Engineer: How does the starting minibinder sit on its target, a glyoxalase-like domain protein from Sphingomonadaceae?

Target: MLDYSKVFHTGVLVPDLDEAMAFYARTLGLKFAEPFTLEAFPVWTPEAGLKTITNRFTISCEGPVRLELQQGEAGSFFDAAASRGDHVGLWVDEVAGTVDDLTAQGWSVIAAGAAPEERWGPFAYVRPAGGGMVVELASSMLRPAFERWWQGGPLTLD

Starting design: MSSLSREEKREIIERLIRKLSRVFGDLGDLLSPDERSTLERRIRRVASSADDDLSDSDLLVLEMAALSIISQIEYLANRGRRRRRR

Here is the predicted structure of the unmutated complex.
């Protein structure tokens, strides 16, 4: 069962990260963490299997619910033109166990950090099979790294 | 500005490998032989990819891979414990 009190961000796929950051800084007063580029980022989808892609992203610094912006490689799941990766993100303690519960109840995995035989990895994007809100399940083991990052430090685990 | 020094990256990698080895050592006996073999192979891949020269991106990808392995070990071990309750 999803614990909706664990929502920590809404995520938006954008075609140009710098333009989006400027727009939201101007219109909503948001400050963003230093953008981070993942250059060999493994992402699994049902359509393409496991691929490595480039994804440049940032997140607003103040909470409790933050705005995440992602500029993904053209043609990837994170391409703003090609996918429905706009989402609500939650911390979960066990990604694979949460996916099992949701898929038994009519949800599908649409992207993940690893293949199904590796039990999805540190995140999974899920949605109801009949359509609806995309939810990102993010392992709570990543939380300290994100907390350091949106407070001005490095995006890394300690 | 968020770039890590070589020494900082080395320290992070050393702690990560130590944590990975510790979790596998503590819980590995609760895994099936096939699960243990697969996870050992993934752990070796992480350890062999560790390097003082990693980019910040390479380091984060390595850390996420290690977290994925840790999460999977803990999940499988708890599944086994749940199965033993009667």
């Amino acid at each position: 069962m999803l614990d909706y009190s664990k929502v920590f961000h809404t995520g938006v796929l954008v075609p140009d990260l710098d333009e989006a950051m400027a727009f939201y800084a101007r219109t909503l007063g948001l400050k963003f963490a230093e953008p981070f580029t993942l250059e060999a980022f493994p992402v699994w989808t049902p359509e393409a299997g496991l691929k490595t892609i480039t994804n440049r992203f940032t997140i607003s610094c103040e909470g409790p619910v933050r705005l995440e912006l992602q500029q993904g490689e053209a043609g990837s799941f994170f391409d703003a033109a090609a996918s429905r990766g706009d989402h609500v993100g939650l911390w979960v303690d066990e990604v694979a166990g949460t996916v099992d519960d949701l898929t038994a109840q009519g949800w599908s995995v649409i992207a993940a950090g690893a293949a199904p035989e590796e039990r999805w990895g540190p995140f999974a994007y899920v949605r109801p099979a009949g359509g609806g809100m995309v939810v990102e399940l993010a392992s709570s083991m990543l939380r300290p790294a994100f907390e350091r990052w949106w407070q001005g430090g490095p995006l890394t685990l300690d | 500005m968020s770039s890590l020094s070589r020494e900082e990256k080395r320290e992070i990698i050393e702690r990560l490998i130590r944590k990975l080895s510790r979790v596998f050592g503590d819980l590995g006996d609760l895994l099936s032989p096939d699960e243990r073999s697969t996870l050992e192979r993934r752990i070796r891949r992480v350890a062999s990819s560790a390097d003082d020269d990693l980019s910040d991106s390479d380091l984060l990808v390595l850390e996420m891979a290690a977290l994925s392995i840790i999460s999977q070990i803990e999940y499988l071990a708890n599944r086994g414990r749940r199965r033993r309750r009667r």

Analyst: Mostly through its third helix. Binder L60, M64 and L67 meet a hydrophobic surface including target F36, L38, F41, M141 and L142, while the binder's N-terminal region lies against the target's tail, P154 to D158. Every structure and binding change here is computed, and none is confirmed by measurement.

Engineer: What does the swap L59M, in helix 3, do to complex formation?

Analyst: It is predicted to disfavour it. L59 only grazes target T156, and the more flexible methionine holds no lasting contact. So small a loss hardly explains the drop. We keep the starting design.

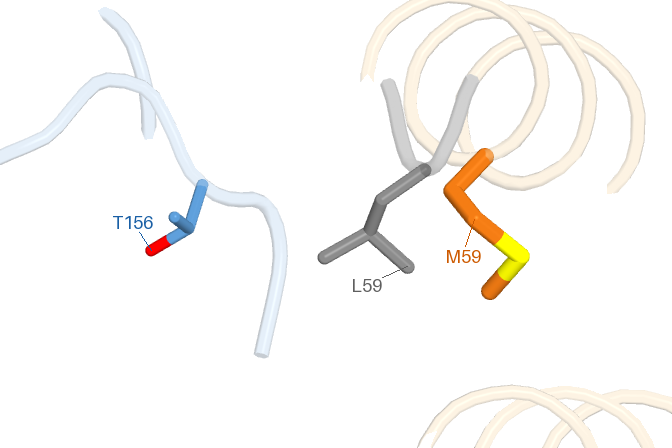
L59M beside target T156, with the old side chain gray, the new one orange and target residues blue. Dashes in these pictures mark polar contacts in a single prediction; the text follows the consensus of the predictions, so the two can differ.

Engineer: Do S2N and S57T push affinity up or down?

Analyst: Far down, by prediction, with no reliable placement on the target. Binder S2, in the opening loop, rests on target P154, and S57, in helix 3, hydrogen-bonds to the backbone of target T37 and E39. Threonine's extra methyl may crowd that spot, but either swap could be responsible.

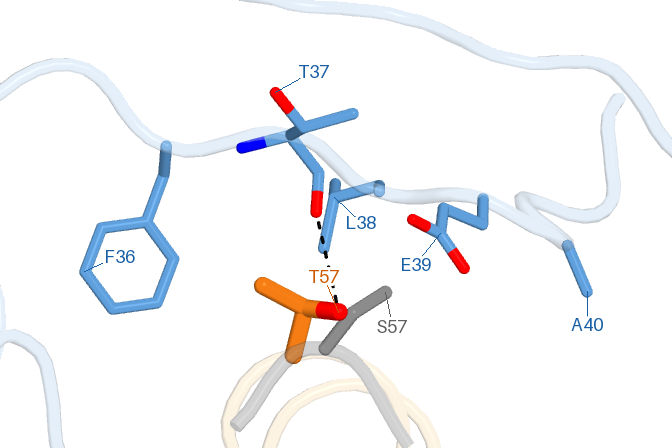
S57T with target residues F36 to A40.

Engineer: Does binding fall with Q72N and Y75N, further along helix 3?

Analyst: No, it is predicted to stay level. The shorter N72 only brushes target R119, which Q72 leans on. N75 trades tyrosine's hydrogen bonds to target D100 and R119 for one to E94, perhaps compensating. Neither swap is kept.

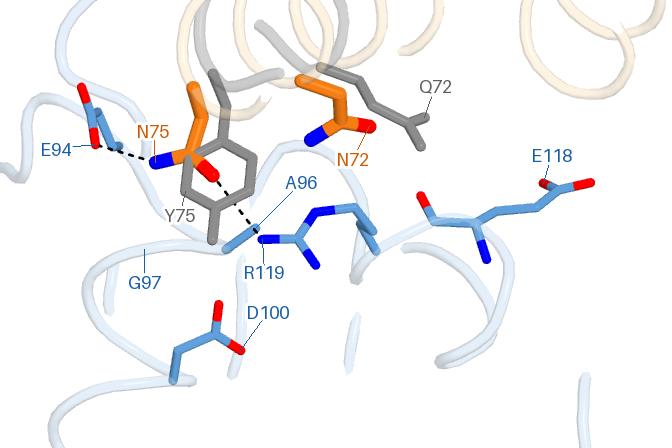
Q72N and Y75N near target E94, D100, E118 and R119.

Engineer: Is the target held more firmly with L4H and L60N?

Analyst: No, far less firmly in the prediction, and the binder's position becomes uncertain. L4, in the opening loop, covers target P154 and T156, while L60 nestles against target F36, L38 and L155. Polar replacements probably suit these surfaces poorly, though their effects can't be separated.

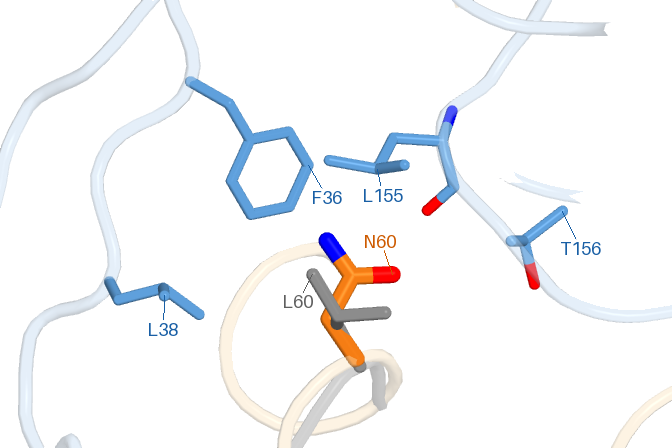
L60N, laid onto the earlier design's pose, with target F36, L38, L155 and T156.

Engineer: Do S57E and L67F enhance binding?

Analyst: No, predicted binding is greatly diminished, with no trustworthy pose. Glutamate lacks the hydroxyl that S57 offers the target backbone, and brings negative charge near target E39. Phenylalanine may be too bulky where L67 fits against target M141, L142 and L157. Either could be the cause.

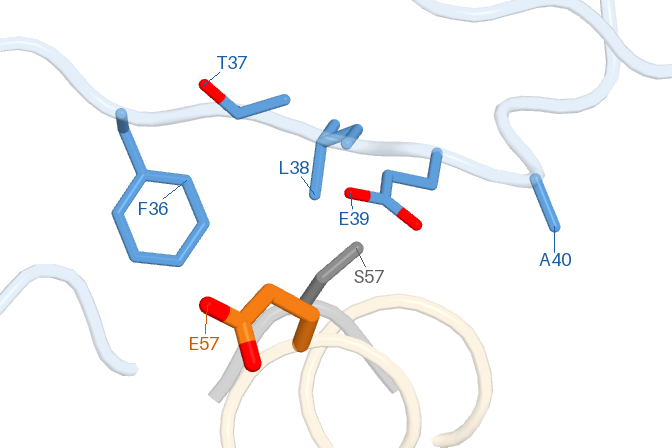
S57E with target residues F36 to A40.

Engineer: How does complex formation fare in a round with D56F and S57T?

Analyst: It is predicted to be strongly disfavoured, again without a dependable pose. D56, in helix 3, lies against target F36, where a large ring might not fit. Every pair replacing binder S57 has fared badly, suggesting that the serine matters, though it never changes alone.

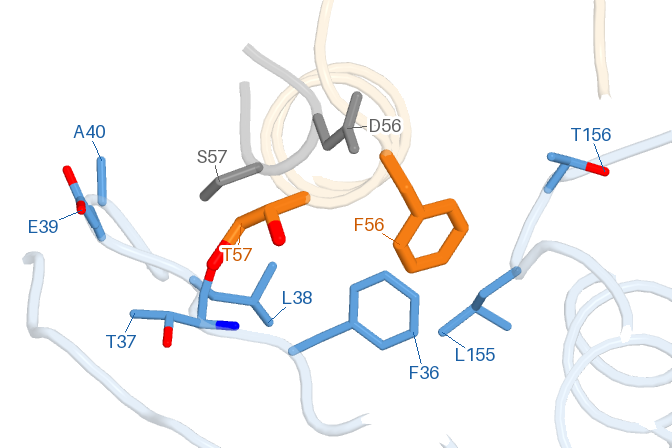
D56F and S57T near target F36, T37, L38 and E39.

Engineer: Which way do V61I and E63Q, both in helix 3, move affinity?

Analyst: Up, by a large predicted margin. V61 touches only target P42, whereas the longer isoleucine also reaches L38 and F41. Q63 keeps glutamate's hydrogen bonds to target T156 and the L157 backbone, while shedding a charge near the acidic D158. Fuller packing and less repulsion could both contribute. Both swaps enter the working design.

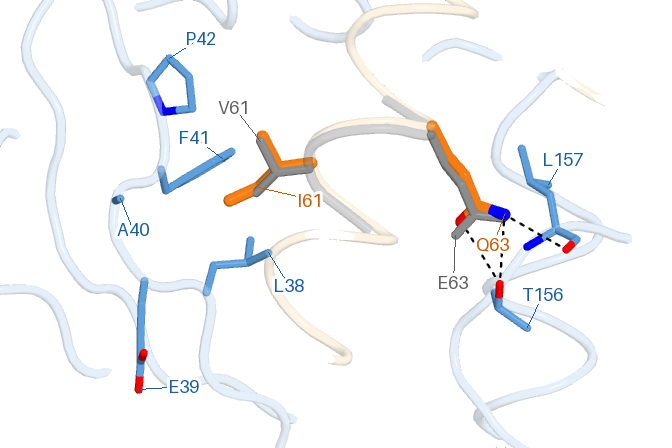
V61I and E63Q with target L38, F41, P42, T156 and L157.

Engineer: Does binding drop with R42M, in helix 2?

Analyst: Yes, it is predicted to drop. Methionine still touches target E118, but lacks arginine's complementary charge. Elsewhere, binder S68 and S71 gain backbone hydrogen bonds, while Q63 loses its bond to target T156 and L67 loses target L142. The losses seem to weigh more, and R42 stays.

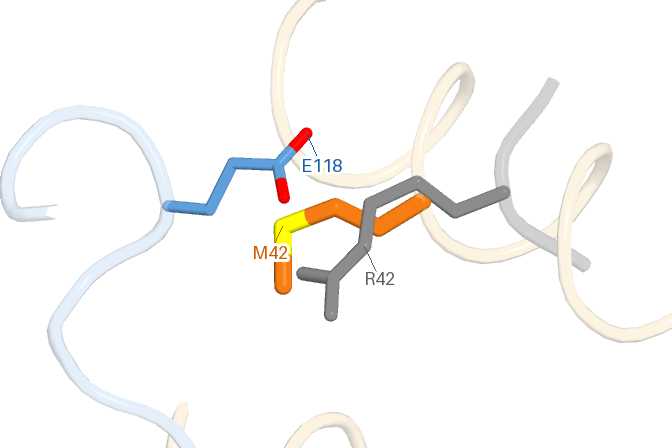
R42M beside target E118.

Engineer: Does L60M grip the target more firmly than the working design does?

Analyst: Yes, more firmly, as modelled. Methionine meets the same target F36, L38 and L155, and its flexible, nonpolar chain may fit them more comfortably. Binder I12 regains contact with target T156, while S68 and Q72 slip from target G121 and R119, so the contacts give no clear explanation. M60 is carried forward.

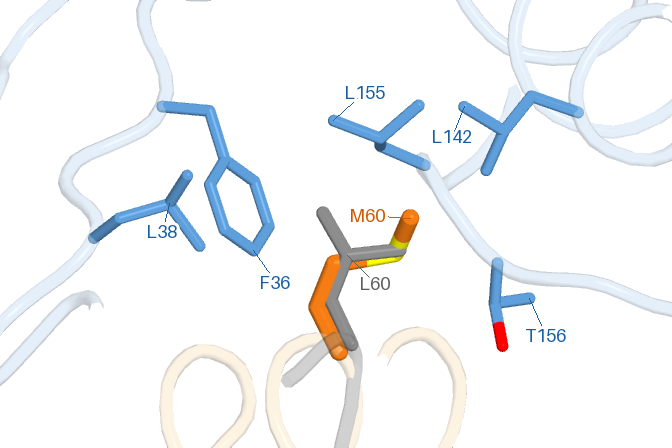
L60M among target F36, L38, L142, L155 and T156.

Engineer: Is binding enhanced by S68G and S71E, in helix 3?

Analyst: Yes, it is predicted to be enhanced. S71 merely skims target M141, but glutamate is long enough to lie against V95 and M141 and to hydrogen-bond with S139 and the V95 backbone. Position 68 stays in light contact with target G121 and P122, and binder Q72 returns to target R119. E71 looks the likelier contributor, though nothing isolates it. Both join the working design.

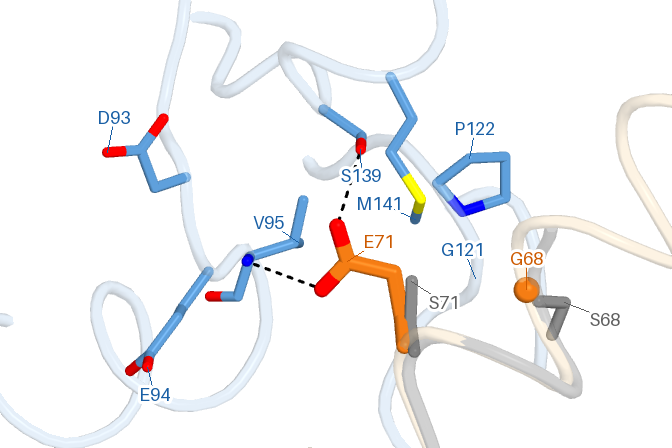
S68G and S71E near target V95, G121, P122, S139 and M141.

Engineer: What happens to complex formation with R42E and Q63H?

Analyst: It is predicted to be disfavoured. In the working design, R42 forms a salt bridge with target E118, and glutamate puts like charges together instead. H63 still touches target L157 but loses both of glutamine's hydrogen bonds, and binder M1 leaves target P154. Either swap could do harm, and neither is kept.

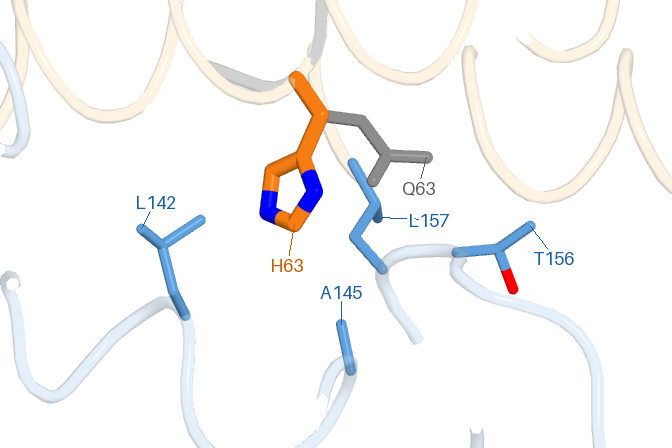
Q63H with target L142, A145, T156 and L157.

Engineer: Does Q72K send affinity up or down?

Analyst: Neither way, the prediction suggests. Lysine keeps glutamine's hydrogen bond to the target E117 backbone and its contacts with E118 and R119, and adds a salt bridge to E118. The cost of shedding water may offset that bridge. Q72 stays.

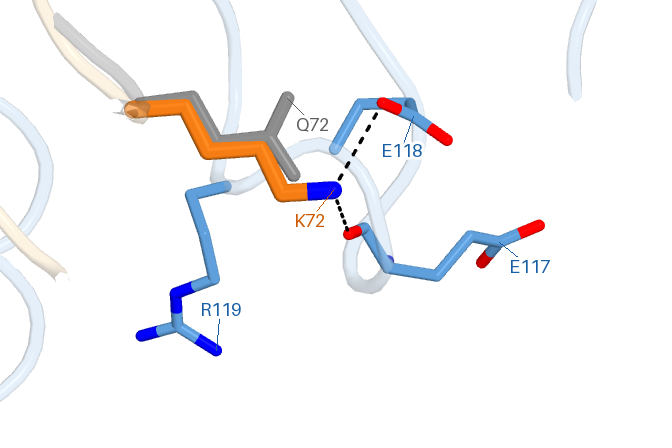
Q72K with target E117, E118 and R119.

Engineer: Does binding weaken with M1S and Q72K together?

Analyst: No, it is predicted to hold level. K72 makes the same salt bridge, while the small serine gives up the N-terminal methionine's contacts with target E34 and P154. Since Q72K alone changes little, those contacts appear dispensable. The working design stands.

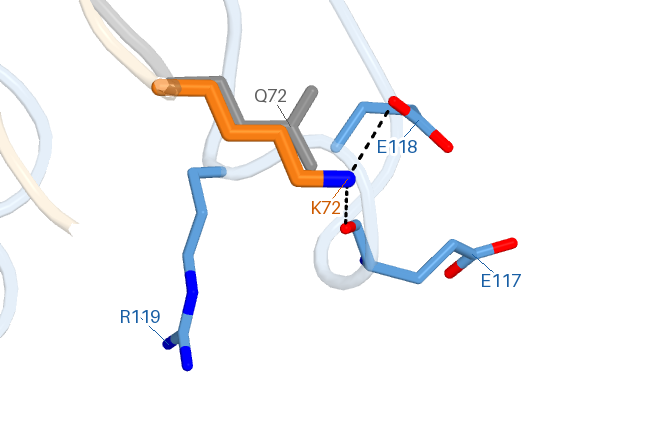
Q72K beside target E117, E118 and R119.

Engineer: Is the hold any firmer with A50G, in the loop before helix 3?

Analyst: No, it is expected to be about as firm. Neither residue has a steady contact with the target, so the methyl group probably matters little. Binder M1 loses target P154 at no evident cost. A50 stays.

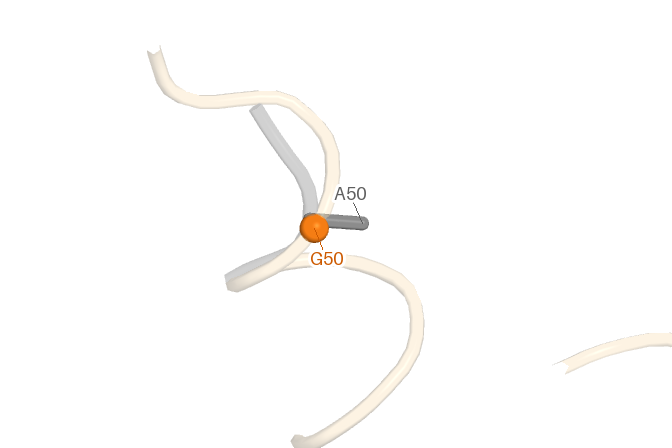
A50G, with no target residue close enough to be drawn.

Engineer: Does a round with M64L and Q72K enhance binding?

Analyst: No, predicted binding is essentially unaltered. Leucine keeps methionine's contacts with target F41 and P122 and exchanges F123 for L142, so either hydrophobic chain seems to serve. K72 again pairs with target E118, and binder M1 leaves target P154. Neither swap is adopted.

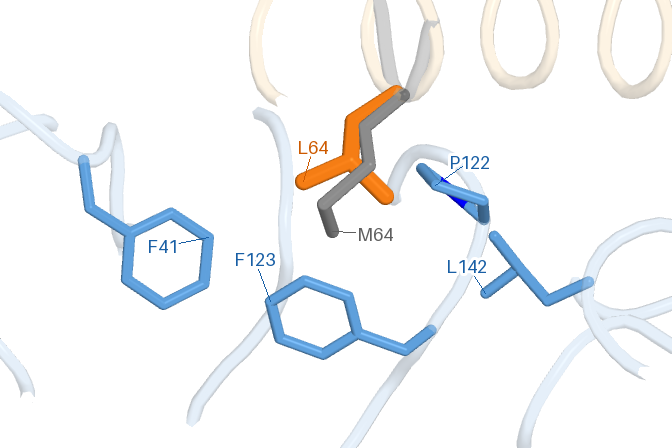
M64L among target F41, P122, F123 and L142.

Engineer: How do L76H and R79K, late in helix 3, affect complex formation?

Analyst: They are predicted to leave it about the same. Neither original residue stays in touch with the target. H76 just brushes target R119 and K79 holds no contact, so both probably lie too far out to matter. We leave them as they were.

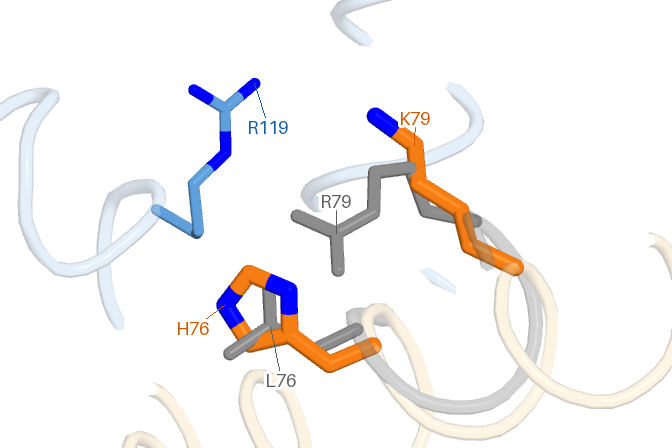
L76H and R79K near target R119.

Engineer: Do D52P and R86Q, both in loops, raise or lower affinity?

Analyst: Neither, by prediction. Position 52 stays clear of the target, and Q86 loses only arginine's faint contact with target D100 and D101. Binder R15 settles against target D158 while M1 leaves target P154. These changes look peripheral, and neither swap is kept.

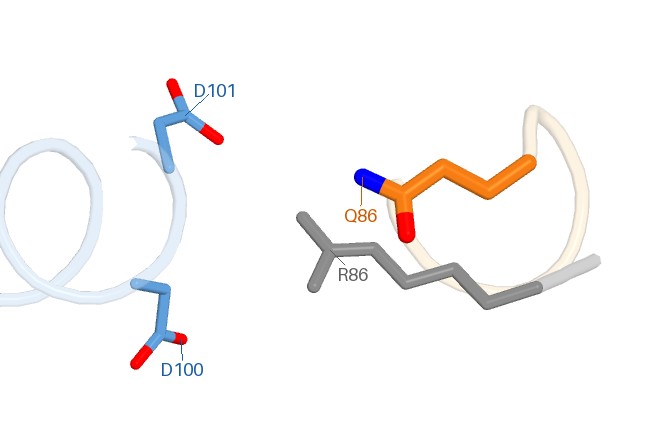
R86Q near target D100 and D101.

Engineer: Which design comes out best overall?

Analyst: The one carrying L60M, V61I, E63Q, S68G and S71E. It is predicted to bind far better than the start, with a confidently modelled interface.

Final design: MSSLSREEKREIIERLIRKLSRVFGDLGDLLSPDERSTLERRIRRVASSADDDLSDSDLMILQMAALGIIEQIEYLANRGRRRRRR

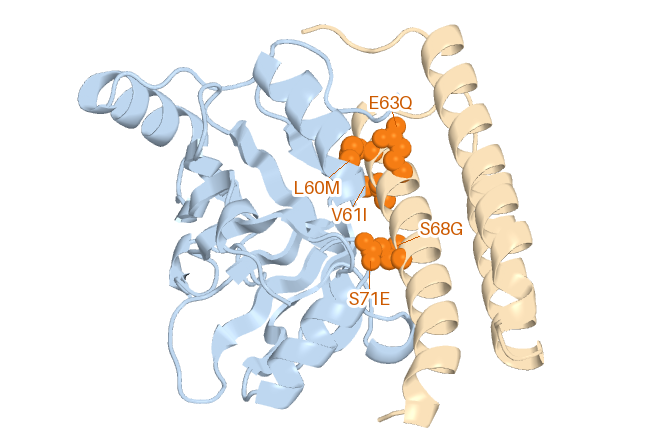
The whole final complex, with the target pale blue, the binder pale orange and side chains that differ from the start as orange spheres.

Engineer: So what does this target want from a binder?

Analyst: The predictions favour a hydrophobic face on helix 3: methionine at 60 against target F36, L38 and L155, methionine or leucine at 64 against target F41 and P122, and leucine at 67 against target M141, L142 and L157. Isoleucine at 61 belongs to the largest gain, though it is not among the final model's main contacts.

Around that face, they favour hydrogen bonds from binder S57 to the target's T37 and E39 backbone, from Q63 to target T156 and L157, and from E71, introduced with G68, to target V95 and S139. Arginine at 42 suits the acidic target E118. Binder positions 1, 50, 52, 72, 75, 76, 79 and 86 tolerate the swaps tried.

They argue against methionine at 59 and against removing the positive charge at 42. Less certainly, since the evidence comes from paired swaps, they argue against replacing S57, a polar residue at 60, histidine at 63 and a bulky ring at 56 or 67.